The target is a DUF3347 domain-containing protein from Bacteroidota.

Target sequence: MQKIVKLALPITLAFLITACGDKTENKTADHDHAEMAQPESSQEKTVPTGPTTSIAKLKDDRLNAVYAQYAHLTNALTEADVDAAKIAANAIEAGATGVSGGRALASAAARVSAASTVEAQRKAYGSLSQNMIKLVKASGLAEGQVHVQYCPMAFDNEGATWMSSTREIRNPYMGEAMLSCGETRESIQ

Starting minibinder: QSDEEKLEKMIRFYERDSKEFERFERKLKRKGKKASKREKKDYIKFSKALELYKKKIEKLERKIAQ

This is the structural model for those sequences.
């Protein structure tokens, strides 16, 4: 029994932002939600969405420092923060010189830091991620686990991979627009 | 993984990602002229990505129906 997908796509080809570009009446939009002053005690529910919540330790100590900067880079790209991405990429490039097999990683990191848009940074980050995955697999883990994640829609459905120490999908290629796009394909332990 | 399992997964991705993209779209509508050049470019690019992915789903459906 086949289940035929009836795709009621809400997005049409003719749907352009230009149709709603001349109004700035946002006085009543988002600020109206702030009056529901929920107990501020829920502030402890701040979910650590960055790489700092993960406990993954690689057997290669020099690679641990590089991986920490890779996690910062991943988060910067998720947030479309060009300057934070440059800082992290510079640190990855510097650390990669001390890592066996790190030349391709250093080259990809240099391309991220040289780029002036998040789009170009994400393109170079794709190669950077592939090199990081190779190095992490060669090192092996001392503690925890690392997840290889994949989004099929990245780069016009070419697809792209990255790594995270958490199973939560926070897509660095698509950012806010499709943050959950992806799946874990492999876990390295 | 069978073609049917792959199709089911592709549909789940499409439905979830379409919902997230609708939220992003509403954000841009509220911003109007204040939406950044990057946000406008992302809207166009990711709308295209969703349409291409829908076409991949339809192609796989036709393959299974053969």

All structures and binding effects described here come from computational prediction, not from experiments.

## Variant 1: I57V

Ile57, in the binder's second helix, has no lasting contact with the target. In this model, I57V appears to leave the binder no better or worse at binding. Valine finds no partner either, so the missing methyl group probably matters little. The starting design remains the template, meaning the best design so far, on which each new variant is built.

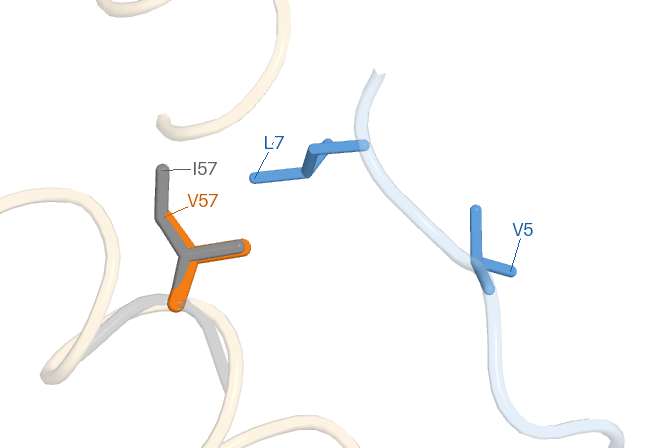
I57V, with the old side chain in gray, the new one in orange, and target Val5 and Leu7 in blue. Each close-up shows one of several predicted models, with close polar atoms joined by dashes; some don't hold up in repeat predictions, and the text doesn't count them.

## Variant 2: Y53H

Tyr53 in helix 2 rests against target Pro152, Met153 and Asn157. Predicted affinity after Y53H is sharply reduced. Histidine only grazes Met153 and Asn157, and the repositioned binder loses its salt bridges to target Glu176 and Asp156. The smaller, more polar ring probably cannot cover the proline and methionine as tyrosine does.

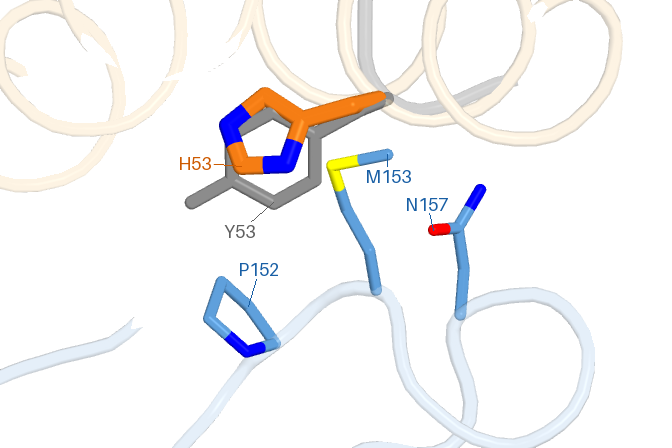
Y53H beside target Pro152, Met153 and Asn157.

## Variant 3: K45N/S47I

In helix 2, Lys45 lightly brushes target Glu119 and Asp156, while Ser47 has no regular partner. The K45N/S47I variant may well bind less tightly than the template, according to the prediction. Asn45 loses touch with the target, and Ile47 only just reaches target Pro10. Removing a positive charge near acidic residues could be the cost, but neither mutation is tested separately.

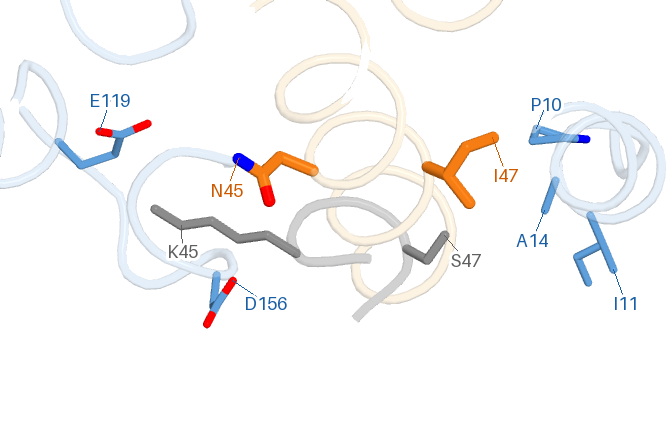
K45N/S47I with target Pro10, Ile11, Ala14, Glu119 and Asp156.

## Variant 4: R38Q/K40R

Arg38 in helix 2 lies against target Ala80 and Val118, and nearby Lys40 stays clear of the target. In this model, R38Q/K40R appears to make the binder better at binding. Gln38 keeps the Val118 contact and adds a hydrogen bond to target Glu119, while Arg40 remains unengaged. A neutral amide may suit this partly nonpolar spot while still satisfying the glutamate, though the credit belongs to the pair. Both mutations join the template.

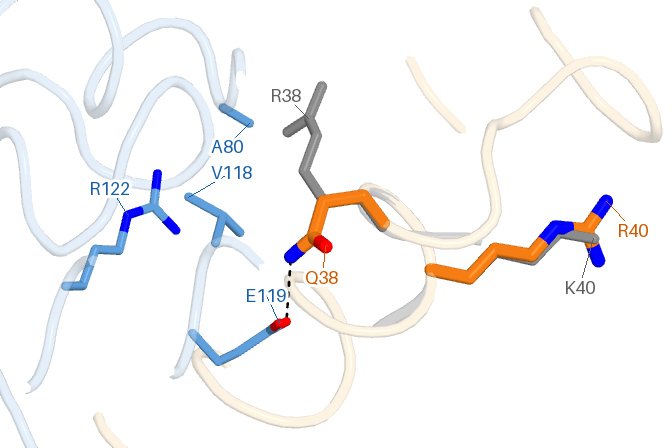
R38Q/K40R with target Ala80, Val118, Glu119 and Arg122.

## Variant 5: A49G

Ala49 in helix 2 hydrogen-bonds through its backbone to target Asn157. Computed affinity after A49G is reduced. Glycine keeps that bond, so the contacts don't explain the loss. A plausible reason is that alanine stabilizes a helix, whereas glycine loosens it at this point of attachment.

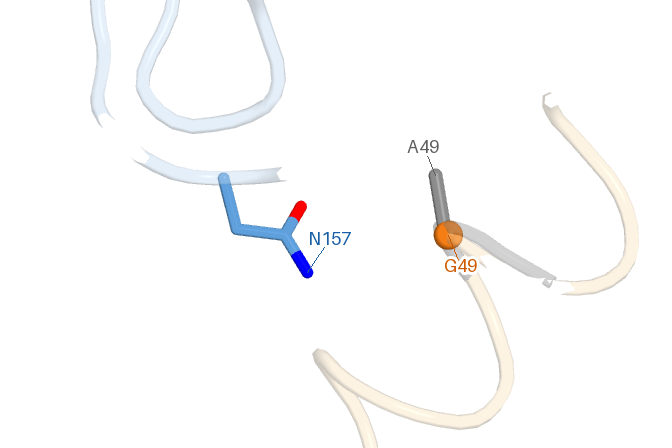
A49G next to target Asn157.

## Variant 6: D17F/R30K

Asp17 in helix 1 sits against target Met153 and Cys181. Arg30, further along, makes no sustained contact. The model suggests that D17F/R30K may well bind less tightly than the template.

Phe17 extends its contacts to target Pro152 and Met178, and Lys30 stays free. However, binder Leu50 comes off Met178, and binder Gln38 off target Val118. The bulky ring may gain local packing at the expense of the overall fit, although R30K could also contribute.

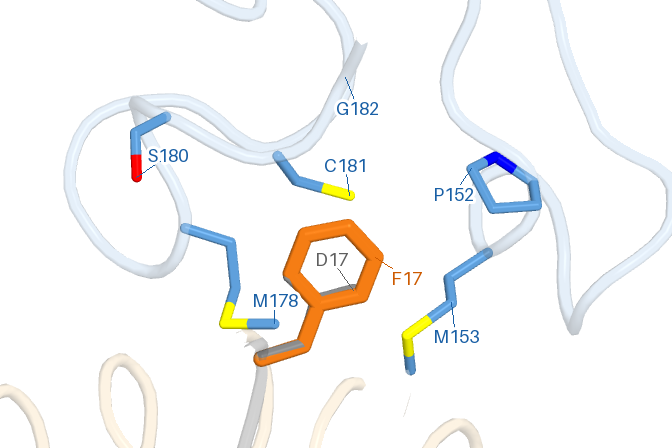
D17F among target Pro152, Met153, Met178 and Cys181.

## Variant 7: R16K/L28F

Arg16 in helix 1 hydrogen-bonds to the backbone of target Ser180 and Gly182, while binder Leu28 lies outside the interface. In this model, R16K/L28F appears to leave the binder worse at binding. Lys16 holds only Ser180, and Phe28 gains no partner. Arginine's broad guanidinium group can bridge backbone carbonyls more readily than lysine's amine, which may explain the loss, but L28F cannot be excluded.

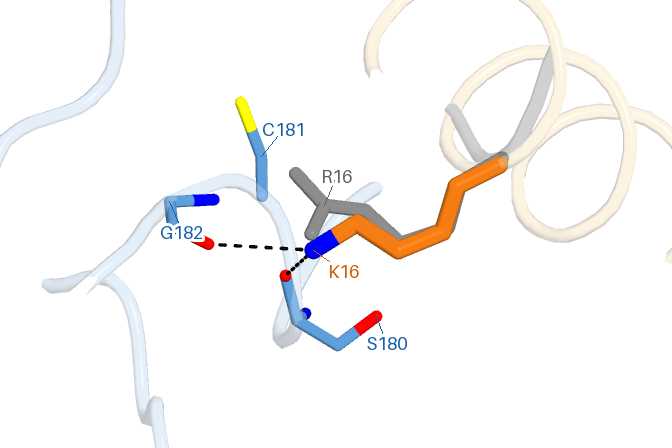
R16K beside target Ser180, Cys181 and Gly182.

## Variant 8: F13W/E20K

In helix 1, Phe13 covers target Pro152, Gly182 and Glu183. Binder Glu20 nestles against target Met178, Leu179 and Ser180, hydrogen-bonding to the backbone of the latter two and to the serine side chain. Predicted affinity after F13W/E20K falls steeply.

Trp13 retains the old contacts and adds target Cys181, but Lys20 merely skims Ser180 and Cys181, with the hydrogen bonds gone. A carboxylate can accept bonds from backbone NH groups and lysine cannot, making E20K the likelier cause, though it isn't isolated.

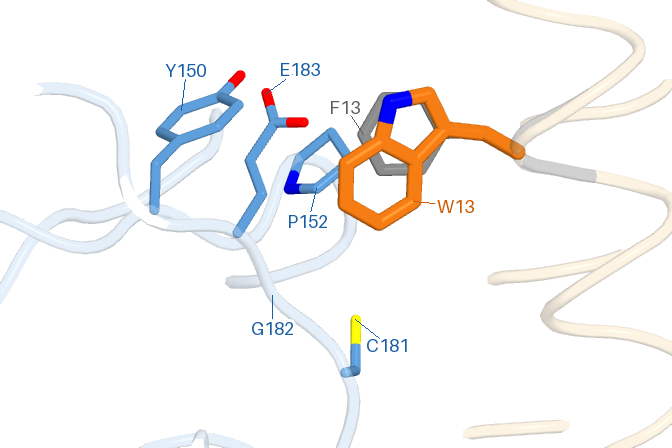
F13W with target Tyr150, Pro152, Cys181, Gly182 and Glu183.

## Variant 9: F46L

Phe46 in helix 2 leans on target Met174 and Ala177. Taken alone, F46L is predicted to bind far less tightly than the template. Leucine keeps both contacts and even reaches target Met178, while the binder shifts and its Gln38 leaves target Val118. These modest changes don't account for so large a drop.

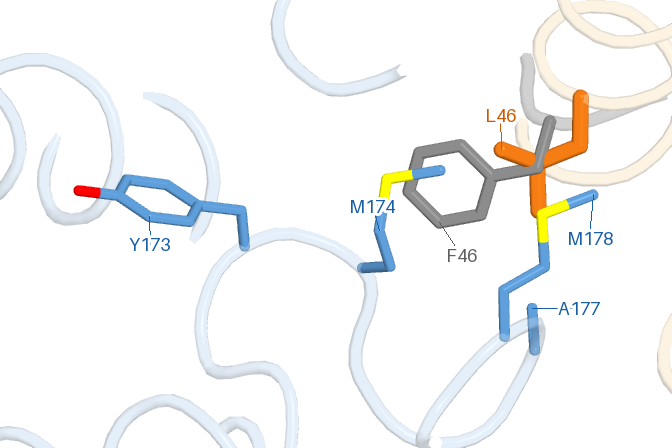
F46L with target Tyr173, Met174, Ala177 and Met178.

## Variant 10: D17K/K27R

Binder Asp17 touches target Met153 and Cys181, and Lys27, also in helix 1, forms a salt bridge with target Glu176. In this model, D17K/K27R appears to make the binder much worse at binding.

Lys17 keeps its neighbors and adds a hydrogen bond to the backbone of target Ser180, but Arg27 lets go of Glu176. Binder Glu20 also loses its packing against target Met178 and its bond to Leu179. A long, positive side chain at 17 may disturb Glu20's hold on that loop, though the two mutations' effects can't be separated.

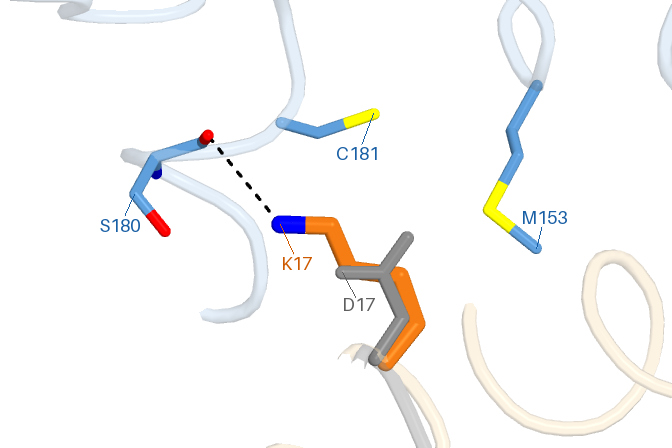
D17K beside target Met153, Ser180 and Cys181.

## Variant 11: Y14W/D17Y

Tyr14 in helix 1 makes only glancing contact with target Met153, while Asp17 sits against that methionine and Cys181. By prediction, Y14W/D17Y may well bind less tightly than the template. Yet Trp14 reaches target Leu7 and Leu9, and Tyr17 adds hydrogen bonds to the backbone of target Ser180 and Gly182. The contacts offer no explanation, although the result fits the idea that position 17 has little room for bulk.

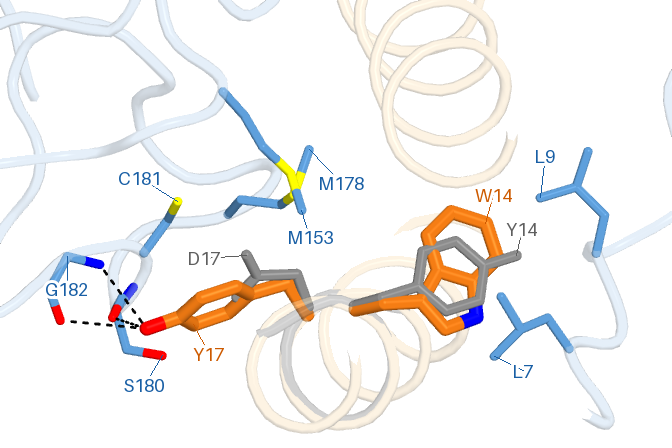
Y14W/D17Y with target Leu7, Leu9, Met153, Ser180, Cys181 and Gly182.

## Variant 12: A49K

This mutation puts a long, charged side chain in place of binder Ala49, whose backbone bonds to target Asn157. Modelled affinity after A49K is greatly reduced. Lys49 reaches target Met174, but the Asn157 bond disappears. Together with the glycine result, this suggests a site that needs something small enough for close approach yet still favorable to a helix.

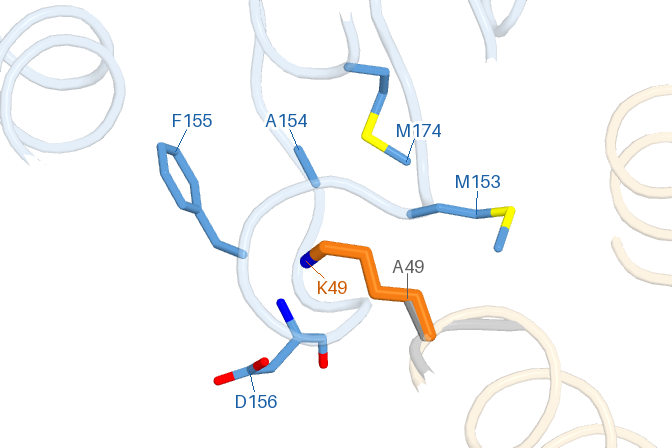
A49K with target Met153, Ala154, Phe155, Asp156 and Met174.

## Variant 13: D17T

Here binder Asp17, the neighbor of target Met153 and Cys181, changes by itself. Taken alone, D17T is expected to bind about as tightly as the template. Thr17 keeps only the Cys181 contact. The negative charge therefore seems dispensable, and compact size may matter more. The template retains Asp17.

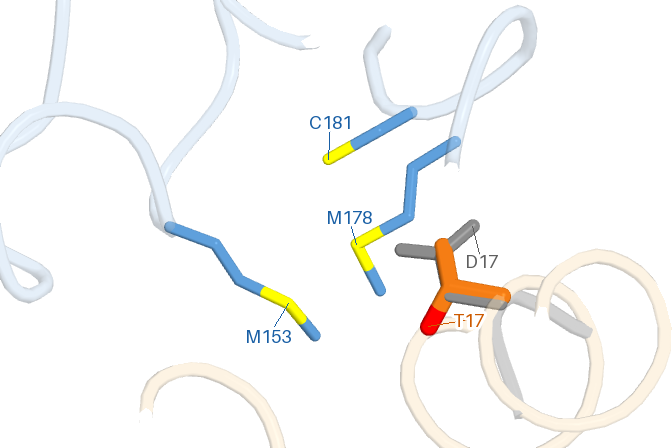
D17T beside target Met153, Met178 and Cys181.

## Variant 14: F24W/L28A

Phe24 in helix 1 lies over target Glu176 and Ala177, and binder Leu28 has no stable contact. In this model, F24W/L28A appears to leave binding essentially unchanged, so it is not carried forward. Trp24 covers the same residues, and Ala28 stays unengaged. The salt bridge from binder Lys27 to Glu176 is lost, so it is either nonessential or offset by other changes, such as binder Ile57 meeting target Leu7.

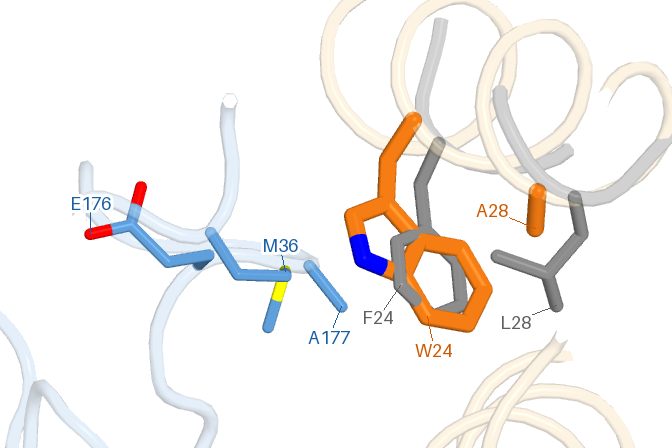
F24W/L28A with target Met36, Glu176 and Ala177.

## Variant 15: F46G

This mutation removes the side chain of binder Phe46, which rests on target Met174 and Ala177. Predicted affinity after F46G is improved, and the variant becomes the template.

Gly46 hardly reaches target Met174 and Met178. The binder resettles, bringing its Glu20 against target Ala177 and its Gln38 against Ala80, while some other contacts lapse. Since leucine does much worse here, smaller is not simply better. Removing the side chain entirely may allow a seating that neither larger residue permits, but the contacts don't settle this.

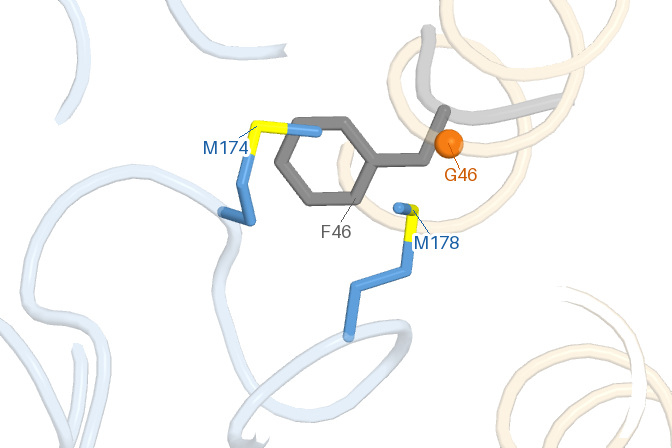
F46G next to target Met174 and Met178.

## The resulting design

The best design carries R38Q/K40R/F46G. It is predicted to bind far better than the starting design, with a confidently modelled interface.

Final sequence: QSDEEKLEKMIRFYERDSKEFERFERKLKRKGKKASKQERKDYIKGSKALELYKKKIEKLERKIAQ

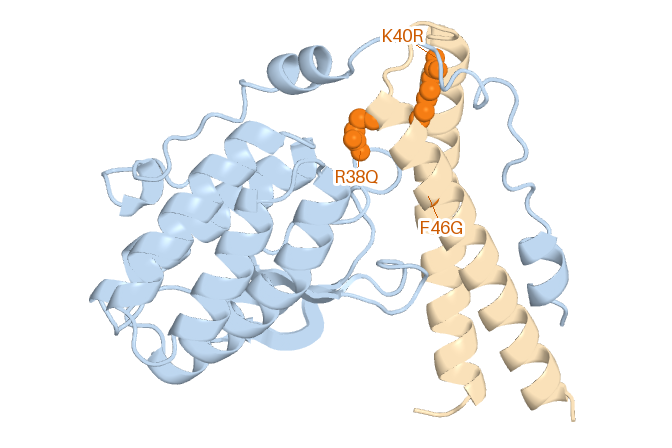
The final complex, with the target in pale blue, the binder in pale orange and the mutated positions as orange spheres.

The predictions favor a binder that grips two target loop segments, Pro152 to Asn157 and Tyr173 to Gly182. On helix 1, that means a glutamate at 20 to accept hydrogen bonds from target Leu179 and Ser180, aromatic rings at 13 and 24, and a compact aspartate or threonine at 17. Arginine is the safer choice at 16, although it is not a steady contact in the final complex.

On helix 2, they favor tyrosine at 53 over target Pro152 and Met153, alanine at 49 and glycine at 46. Glutamine at 38, tested only alongside Arg40, supplies a hydrogen bond to target Glu119.

The clearest things to avoid in these models are histidine at 53, leucine at 46, and glycine or lysine at 49. Paired mutations also argue against lysine at 20 and large residues at 17. Extra local contacts are a poor guide here, so judge each mutation by how the whole binder is predicted to sit.